Scientist: The target is a MobC family plasmid mobilization relaxosome protein from Gluconacetobacter tumulicola: MKKGERRTVVTHLRLNPSEMTRIKQAAGSRKVASFLRQAALDVRAGGPHLHDDLVGIRAELRAIGNNLNQIAKRVNQGGDADGIATVTADIGSISKVLNRALARVG

The starting nanobody, numbered sequentially along its chain, is: DVQLQASGGGSVQAGGSLRLSCVASQNISNFIFMGWYRQVPGSQRERVALIGNYSINYAGSVEGRFTISRDNAKNSIYLQMNNLKPEDSAVYYCRAKNSGSYWGQGTQVTVSS

In silico complex, binder last:
Amino acid sequence: MKKGERRTVVTHLRLNPSEMTRIKQAAGSRKVASFLRQAALDVRAGGPHLHDDLVGIRAELRAIGNNLNQIAKRVNQGGDADGIATVTADIGSISKVLNRALARVG
Amino acid sequence: DVQLQASGGGSVQAGGSLRLSCVASQNISNFIFMGWYRQVPGSQRERVALIGNYSINYAGSVEGRFTISRDNAKNSIYLQMNNLKPEDSAVYYCRAKNSGSYWGQGTQVTVSS
Repeated sequence: MKKGERRTVVTHLRLNPSEMTRIKQAAGSRKVASFLRQAALDVRAGGPHLHDDLVGIRAELRAIGNNLNQIAKRVNQGGDADGIATVTADIGSISKVLNRALARVG
Repeated sequence: DVQLQASGGGSVQAGGSLRLSCVASQNISNFIFMGWYRQVPGSQRERVALIGNYSINYAGSVEGRFTISRDNAKNSIYLQMNNLKPEDSAVYYCRAKNSGSYWGQGTQVTVSS
């Protein structure tokens, strides 16, 4: 937090036990107050980008599928499986991004 | 950390062209995708184009007029904007996505009638 931007304003939020349980689950190891503040500030920054993240992920997965088809054709014709390690790494990276997006929606 | 520097904005007459550039501080093949977004005052940033290691995606309003490209050796992506219309006027932002999300500073594009 930058100097001069101290948190001096207090607001109150009433929650029933079910709501608090769900918020604690979403916060994980973070303190509830910190989680709620970040989530509220991120709504405008994070919300519209979920759709675009999914658009980008879908496009990459579609292209990876096409690459797998080309590798399969090459192997079926007696060639090698070059490119499998790269595709596997890229799927891993995409899974990580998808997991972050799922964590944000709870 | 990841830093993105966007450039190439300016003013043009309708029908003109501009080319935007975005330079990343790291190897761009490490991102799932990069892209361009634009924003007019009072609206949310909207997707213009995305480019990944394998794919390109355009918003419908710019398809056929804009071309996104990348140069891995220069850690850069580009947006060639042809046949510009007044409704293309906006601040354009470069974005890179991996487990985090990173934004460049905006560059203003203004298209006059």

Colleague: All structures and binding effects here are computed predictions, not laboratory measurements.

Scientist: The first trial is S55N with S99E. In the binder's CDR2, S55 touches target A59 and hydrogen-bonds to E60; in its CDR3, S99 rests on target R100. Would these substitutions help or hurt?

Colleague: Hurt, the predictions say. No reliable pose emerges, and either change could be responsible. The starting design remains our reference.

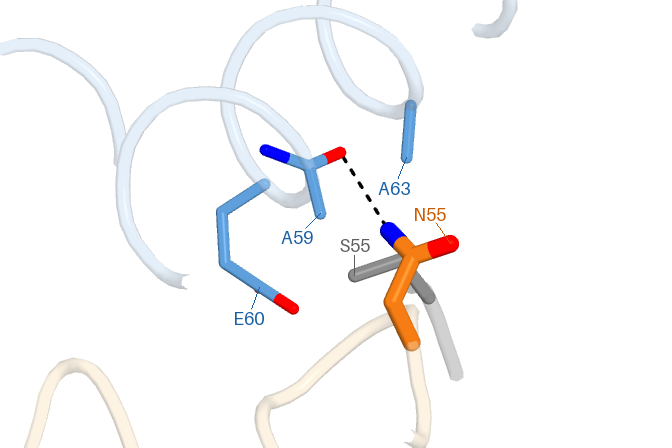
S55N near target A59, E60 and A63, with the old side chain gray, the new one orange and target residues blue. Throughout, dashed lines are the polar contacts of just the one model drawn; a bond that most other predictions lack is treated as absent in the text.

Scientist: Binder S101, in CDR3, has no steady contact. What would you anticipate from S101F?

Colleague: Essentially no predicted change. The ring reaches target G46, and binder K97 no longer sits near the like-charged target R104, but neither seems to matter much. The reference stays.

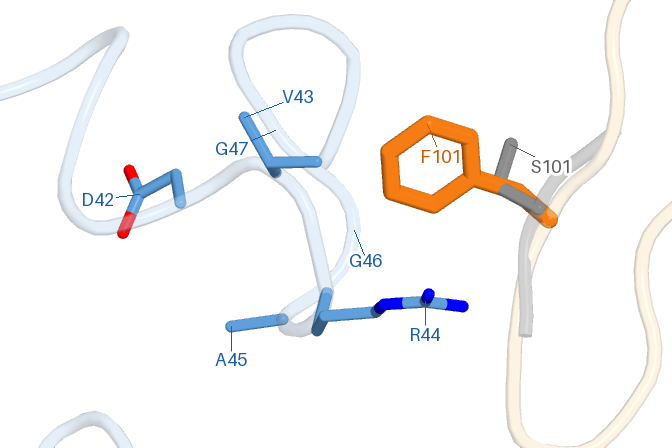
S101F near target A45, G46 and G47, with the old binder overlaid on the new pose.

Scientist: Binder N53 and Y54, in CDR2, make backbone hydrogen bonds to target E60. Y54 also lies against target E60, A63, I64 and D90, hydrogen-bonding to D90. True or false: N53K with Y54R would boost affinity.

Colleague: True, predicted affinity goes up. Both keep their backbone bonds and form salt bridges with target D90, while R54 still covers A63 and I64. Positive charge probably suits this acidic patch. The pair enters the reference.

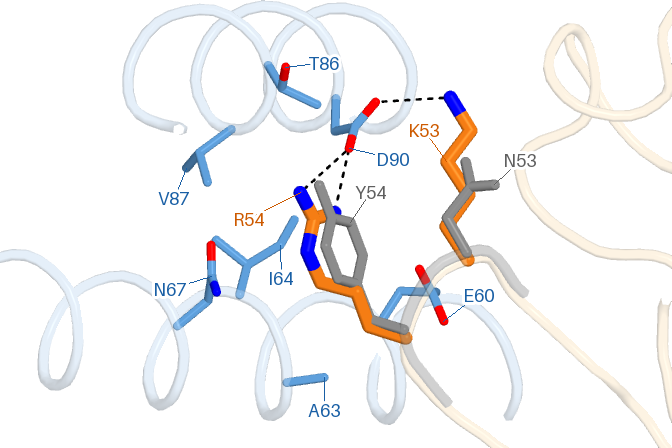
N53K and Y54R near target E60, A63, I64 and D90.

Scientist: How would binding shift with R54W, S55R and S99Q? Binder R54 pairs with target D90, S55 bonds to E60, and S99 now only grazes K96, V97 and R100.

Colleague: It is predicted to weaken sharply, with no dependable pose. Tryptophan cannot form the salt bridge, and arginine may crowd serine's place. We keep the reference.

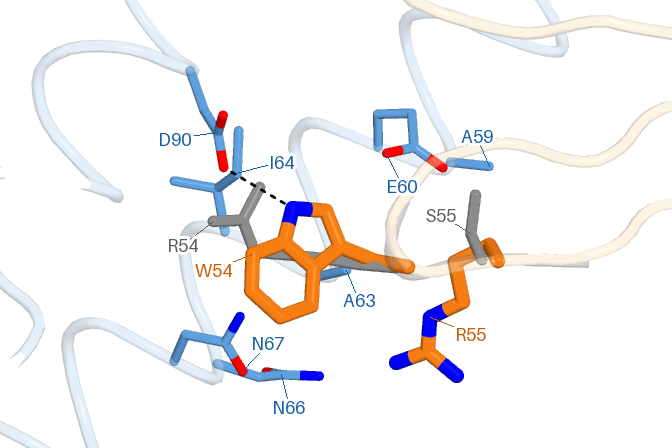
R54W and S55R near target A59, E60, I64 and D90.

Scientist: Classify G52Y with S99G. Binder G52, in CDR2, just brushes target E60, and S99 skims K96, V97 and R100.

Colleague: Strongly affinity-reducing in the predictions, so neither is kept. The complex is unresolved; perhaps a ring cannot fit where glycine sits.

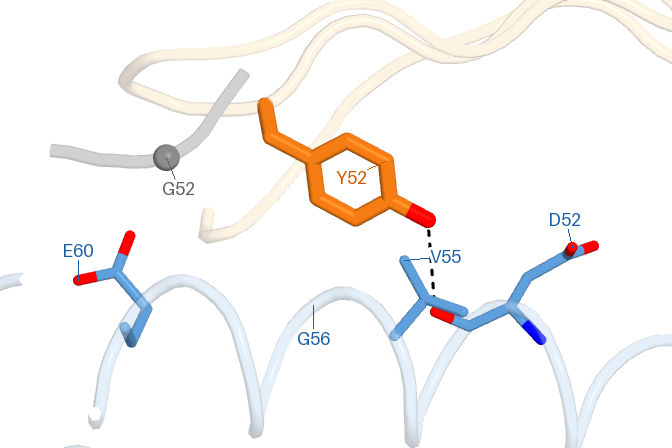
G52Y near target V55, G56 and E60.

Scientist: Binder F33, in CDR1, lies on target D53 and G56, while K53 bonds to E60 and D90. Would F33Y with K53H help or hurt?

Colleague: Hurt badly, as modelled, with no settled pose. Mostly uncharged histidine would be a poor partner for target D90, and the added hydroxyl may lack room. Both are dropped.

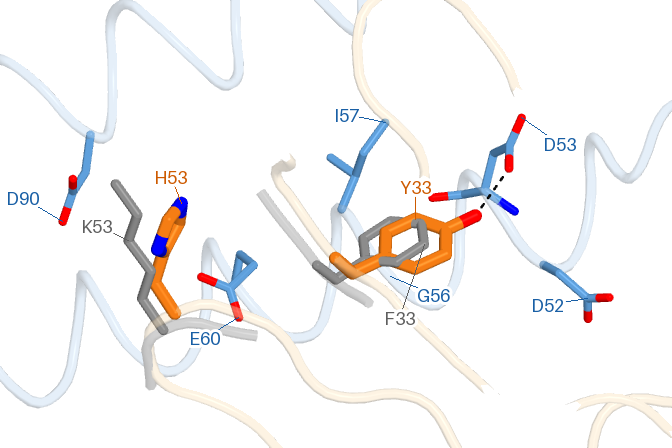
F33Y and K53H near target D53, G56, E60 and D90.

Scientist: Binder I32, in CDR1, nestles against target I57, S93 and V97. What do you expect from I32Q?

Colleague: A large predicted decline, leaving no trustworthy pose. This lone substitution implicates the position directly: a polar amide probably suits that largely hydrophobic patch poorly. I32 stays.

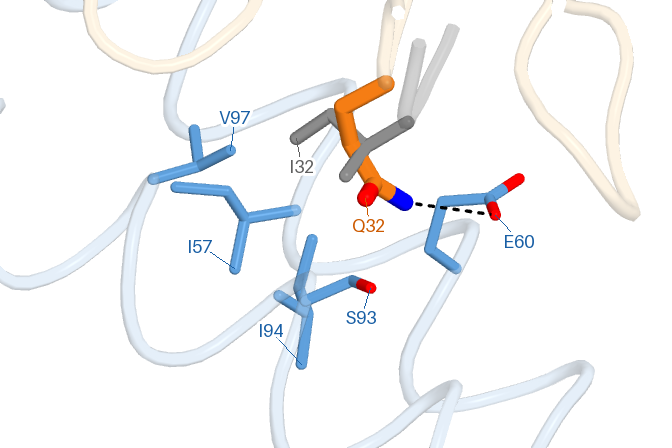
I32Q near target I57, S93, I94 and V97.

Scientist: Binder S55 contacts target A59 and E60, and N57, also in CDR2, grazes V55. True or false: S55L with N57R would raise affinity.

Colleague: False; predicted affinity falls steeply, and the binder finds no clear placement. Leucine lacks the hydroxyl that can bond to target E60, though arginine may contribute too. The reference holds.

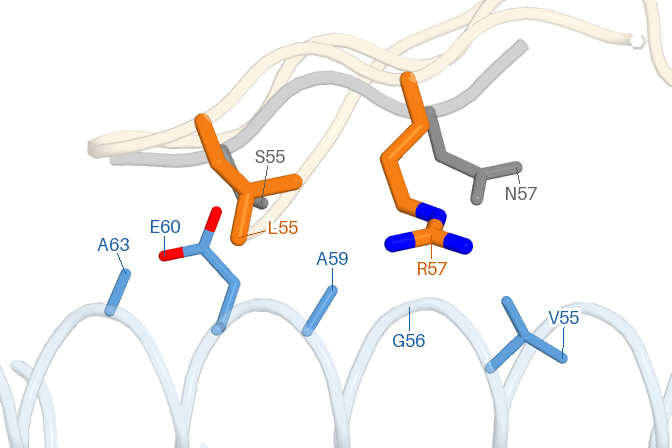
S55L and N57R near target V55, A59 and E60.

Scientist: Binder S29, in CDR1, makes no lasting contact, while K53 and R54 pair with target D90. How would binding respond to S29D, K53S and R54Y?

Colleague: It would likely weaken greatly. D29 finds no partner. The backbone bonds to target E60 survive and Y54 hydrogen-bonds to D90, but the salt bridges vanish, the likeliest cause. None is adopted.

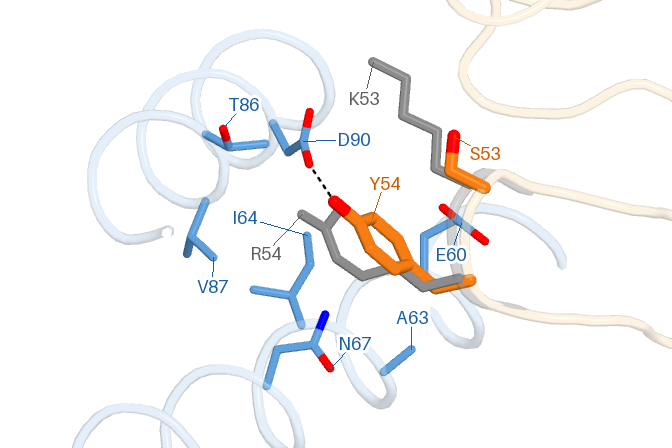
K53S and R54Y near target E60, I64 and D90.

Scientist: How would you classify G52R, K97E and S99K? Binder G52 and S99 only brush the target. K97, in CDR3, forms a salt bridge with target D53 but lies near R104.

Colleague: Strongly affinity-reducing, by prediction. The binder docks differently: R52 meets target N67, T86, V87 and D90, E97 pairs with R74, and K99 has no steady partner. Reversing the charge beside target D53 may destabilize the original pose. We retain the reference.

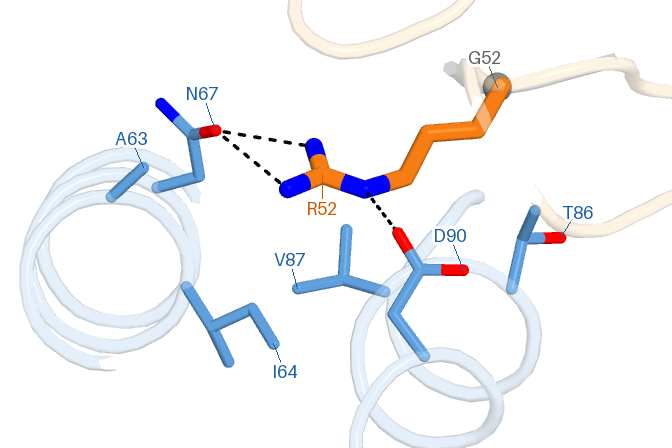
G52R near target N67, T86, V87 and D90, with the old binder overlaid on the new pose.

Scientist: Would G52W with S99R help or hurt? Binder G52 skims target E60, and S99 skims K96, V97 and R100.

Colleague: Hurt severely in the predictions, without a credible pose, so both are discarded. Every larger residue at binder 52 has fared poorly, suggesting limited space, though always alongside other changes.

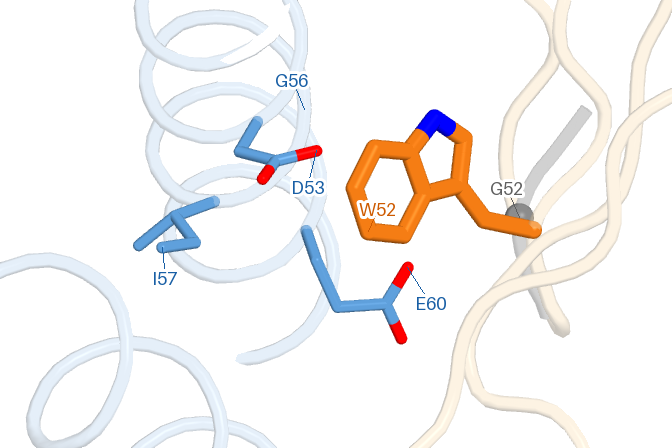
G52W near target D53, G56, I57 and E60.

Scientist: Binder G100, in CDR3, has no consistent contact. What would you anticipate from G100D?

Colleague: About the same predicted binding, so the reference stands. Aspartate forms a salt bridge with target R100, but if that pair is exposed to water, it may gain little.

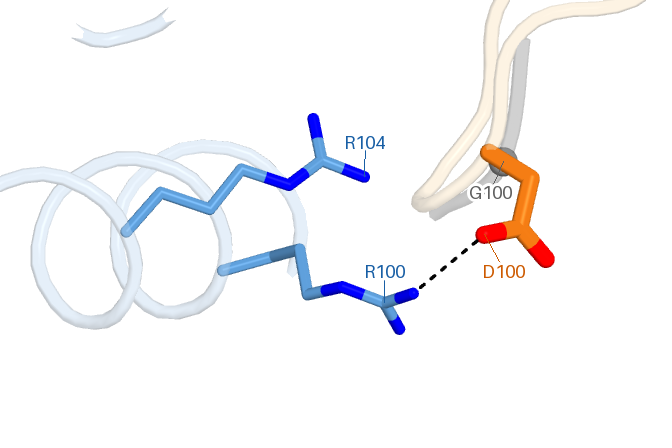
G100D near target R100 and R104, with the old binder overlaid on the new pose.

Scientist: Binder I32 sits on target I57, S93 and V97, K97 pairs with D53, and S99 grazes R100 and nearby residues. True or false: I32G, K97G and S99T would boost affinity.

Colleague: False; computed affinity drops sharply and the pose becomes uncertain. The glycines remove both hydrophobic packing and a charge pair, either of which could explain it. The reference is unchanged.

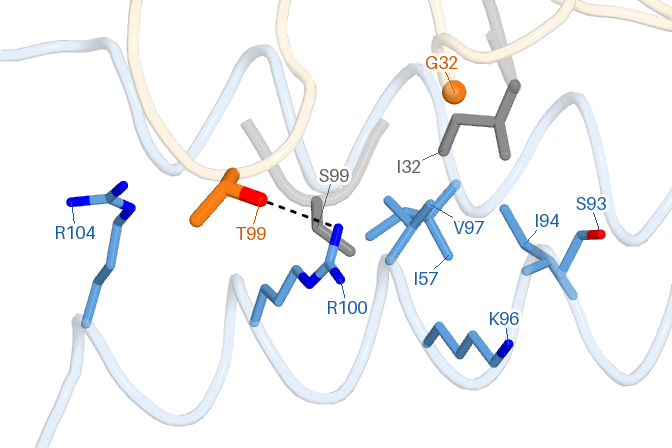
I32G and S99T near target I57, S93, V97 and R100.

Scientist: Binder N57 brushes target V55, while R95 and K97 in CDR3 form salt bridges with target D53. How would N57D, R95L and K97T shift binding?

Colleague: It would probably weaken a great deal; no convincing complex is predicted. Removing positive charges and adding a negative one seems ill suited to this acidic helix. Nothing carries forward.

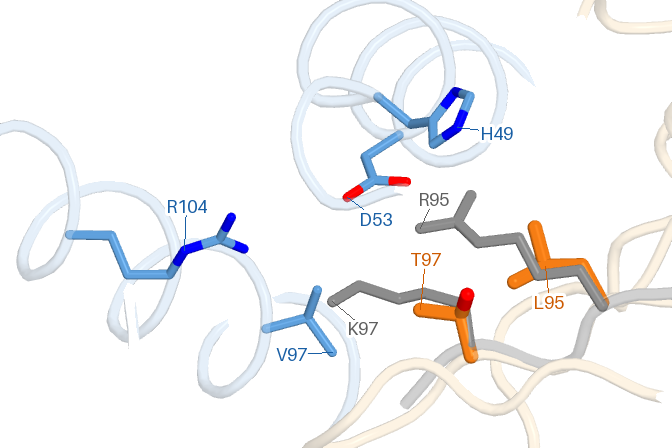
R95L and K97T near target H49, D53 and R104, with the variant overlaid on the earlier pose.

Scientist: Classify F33K with S55Q. Binder F33 covers target D53 and G56, and S55 contacts A59 and E60.

Colleague: Heavily affinity-reducing as computed, with no firm pose. Lysine may be a poor replacement for nonpolar packing, and glutamine may be too long for serine's bonding geometry. Both are set aside.

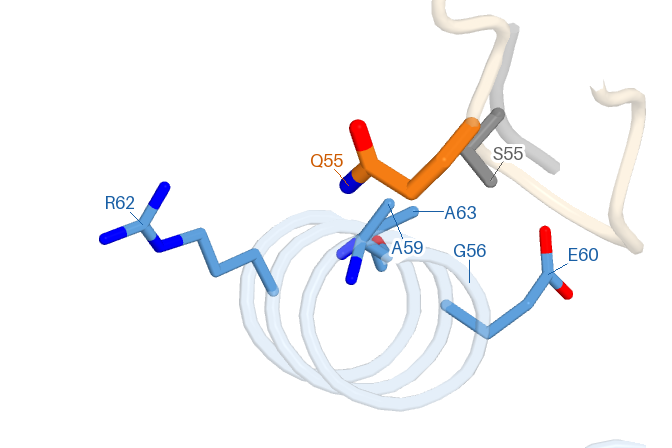
S55Q near target G56, A59 and E60, with the variant overlaid on the earlier pose.

Scientist: Would F33L alone help or hurt, given that ring's contact with target D53 and G56?

Colleague: Help, according to the predictions. Leucine keeps those contacts, and binder L50 now reaches target D52. A smaller hydrophobic side chain may let the surfaces settle closer. F33L joins the reference.

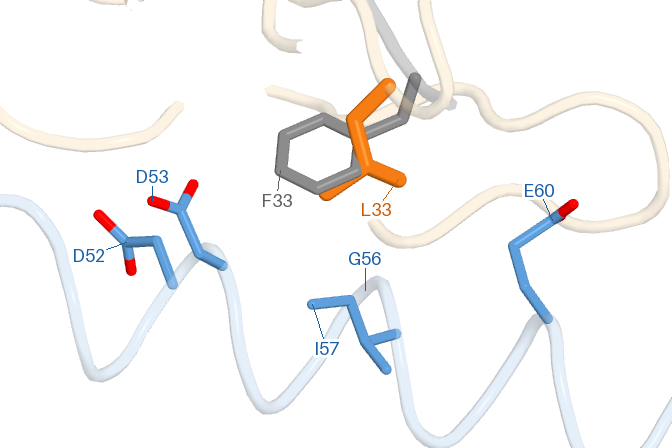
F33L near target D52, D53 and G56.

Scientist: Binder I32 touches target I57, S93 and V97, and K53 bonds to E60 and D90. What do you expect from I32L with K53L?

Colleague: A steep predicted decline. L32 touches target I94 and V97 but leaves I57 and S93, while L53 keeps only the backbone bond to E60. Binder L50 also loses target D52, and binder R54 loses I64. Both shape and charge may matter, and we keep the reference.

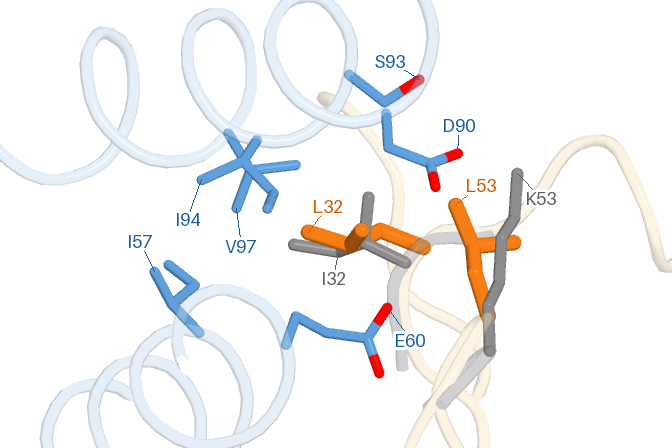
I32L and K53L near target I57, D90, I94 and V97.

Scientist: Binder N57 grazes target V55, G56 and A59, S99 grazes K96, V97 and R100, and G100 has no steady partner. True or false: N57I, S99I and G100D would raise affinity.

Colleague: True, modelled affinity rises. Binder I57 settles onto target V55 and A59, I99 lies against target K96 and R100, and D100 pairs with that arginine. G100D alone was neutral earlier, so the isoleucines' fuller packing probably matters, though neither is isolated. All three enter the reference.

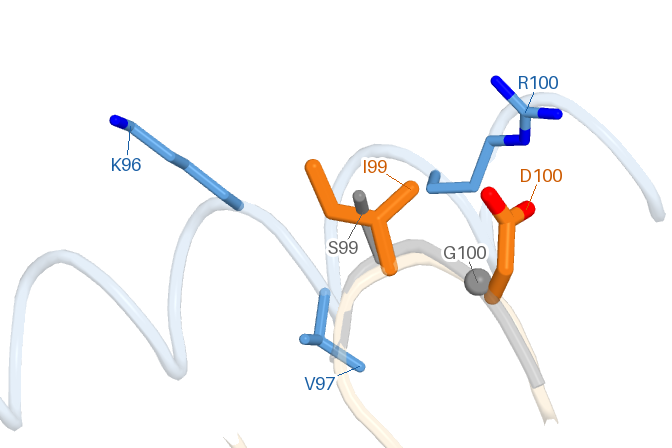
S99I and G100D near target K96, V97 and R100.

Scientist: How would binding shift with K53N, R54Y and I57N? Binder K53 and R54 pair with target D90, and binder I57 covers V55 and A59.

Colleague: It would likely weaken. Y54 packs broadly, reaching target V87, and hydrogen-bonds to D90, but the salt bridges there disappear. N57 only brushes target V55, and binder K97 loses its salt bridge to D53. The tyrosine's packing apparently cannot compensate, so the reference stays.

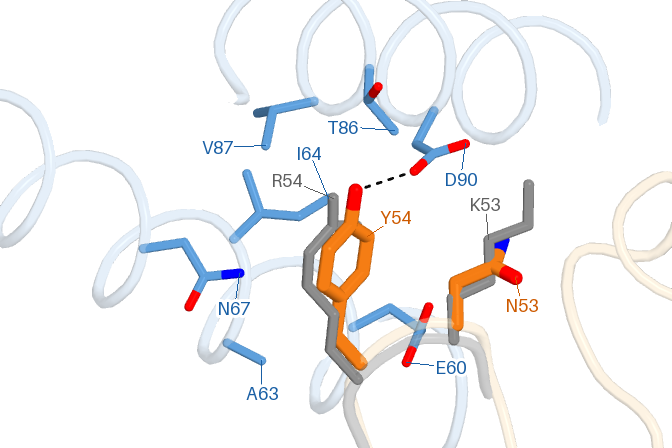
K53N and R54Y near target E60, I64, V87 and D90.

Scientist: Which design comes out best overall?

Colleague: The one with F33L, N53K, Y54R, N57I, S99I and G100D. It is predicted to bind far better than the start, although its modelled interface is only moderately certain. Its sequence is: DVQLQASGGGSVQAGGSLRLSCVASQNISNFILMGWYRQVPGSQRERVALIGKRSIIYAGSVEGRFTISRDNAKNSIYLQMNNLKPEDSAVYYCRAKNIDSYWGQGTQVTVSS

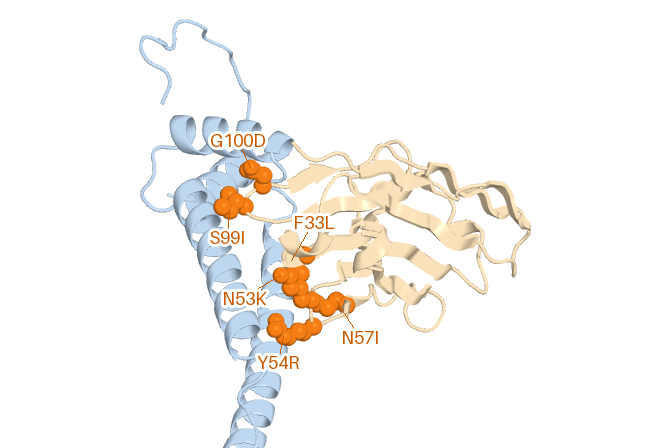
The final complex, with the target pale blue, the binder pale orange and side chains that differ from the start as orange spheres.

Scientist: What does this target want from a binder?

Colleague: The predictions favor positive side chains facing its acidic residues: binder K53 and R54 at target D90, and binder R95 and K97 at target D53. Framework R47 and Y37 engage target D52, though neither was varied. The binder's backbone at 53 to 55, helped by the small, polar S55, holds target E60.

They also favor aliphatic packing: binder I32 against target I57, S93, I94 and V97; binder L33 over target D53 and G56; and probably binder I57 on target V55 and A59, and binder I99 along target K96 and R100. Binder positions 100 and 101 seem to matter less.

Avoid a polar replacement for binder I32. With less certainty, since these changes came in groups, avoid enlarging binder G52 or S55, or removing the positive charges that face target D53 and D90.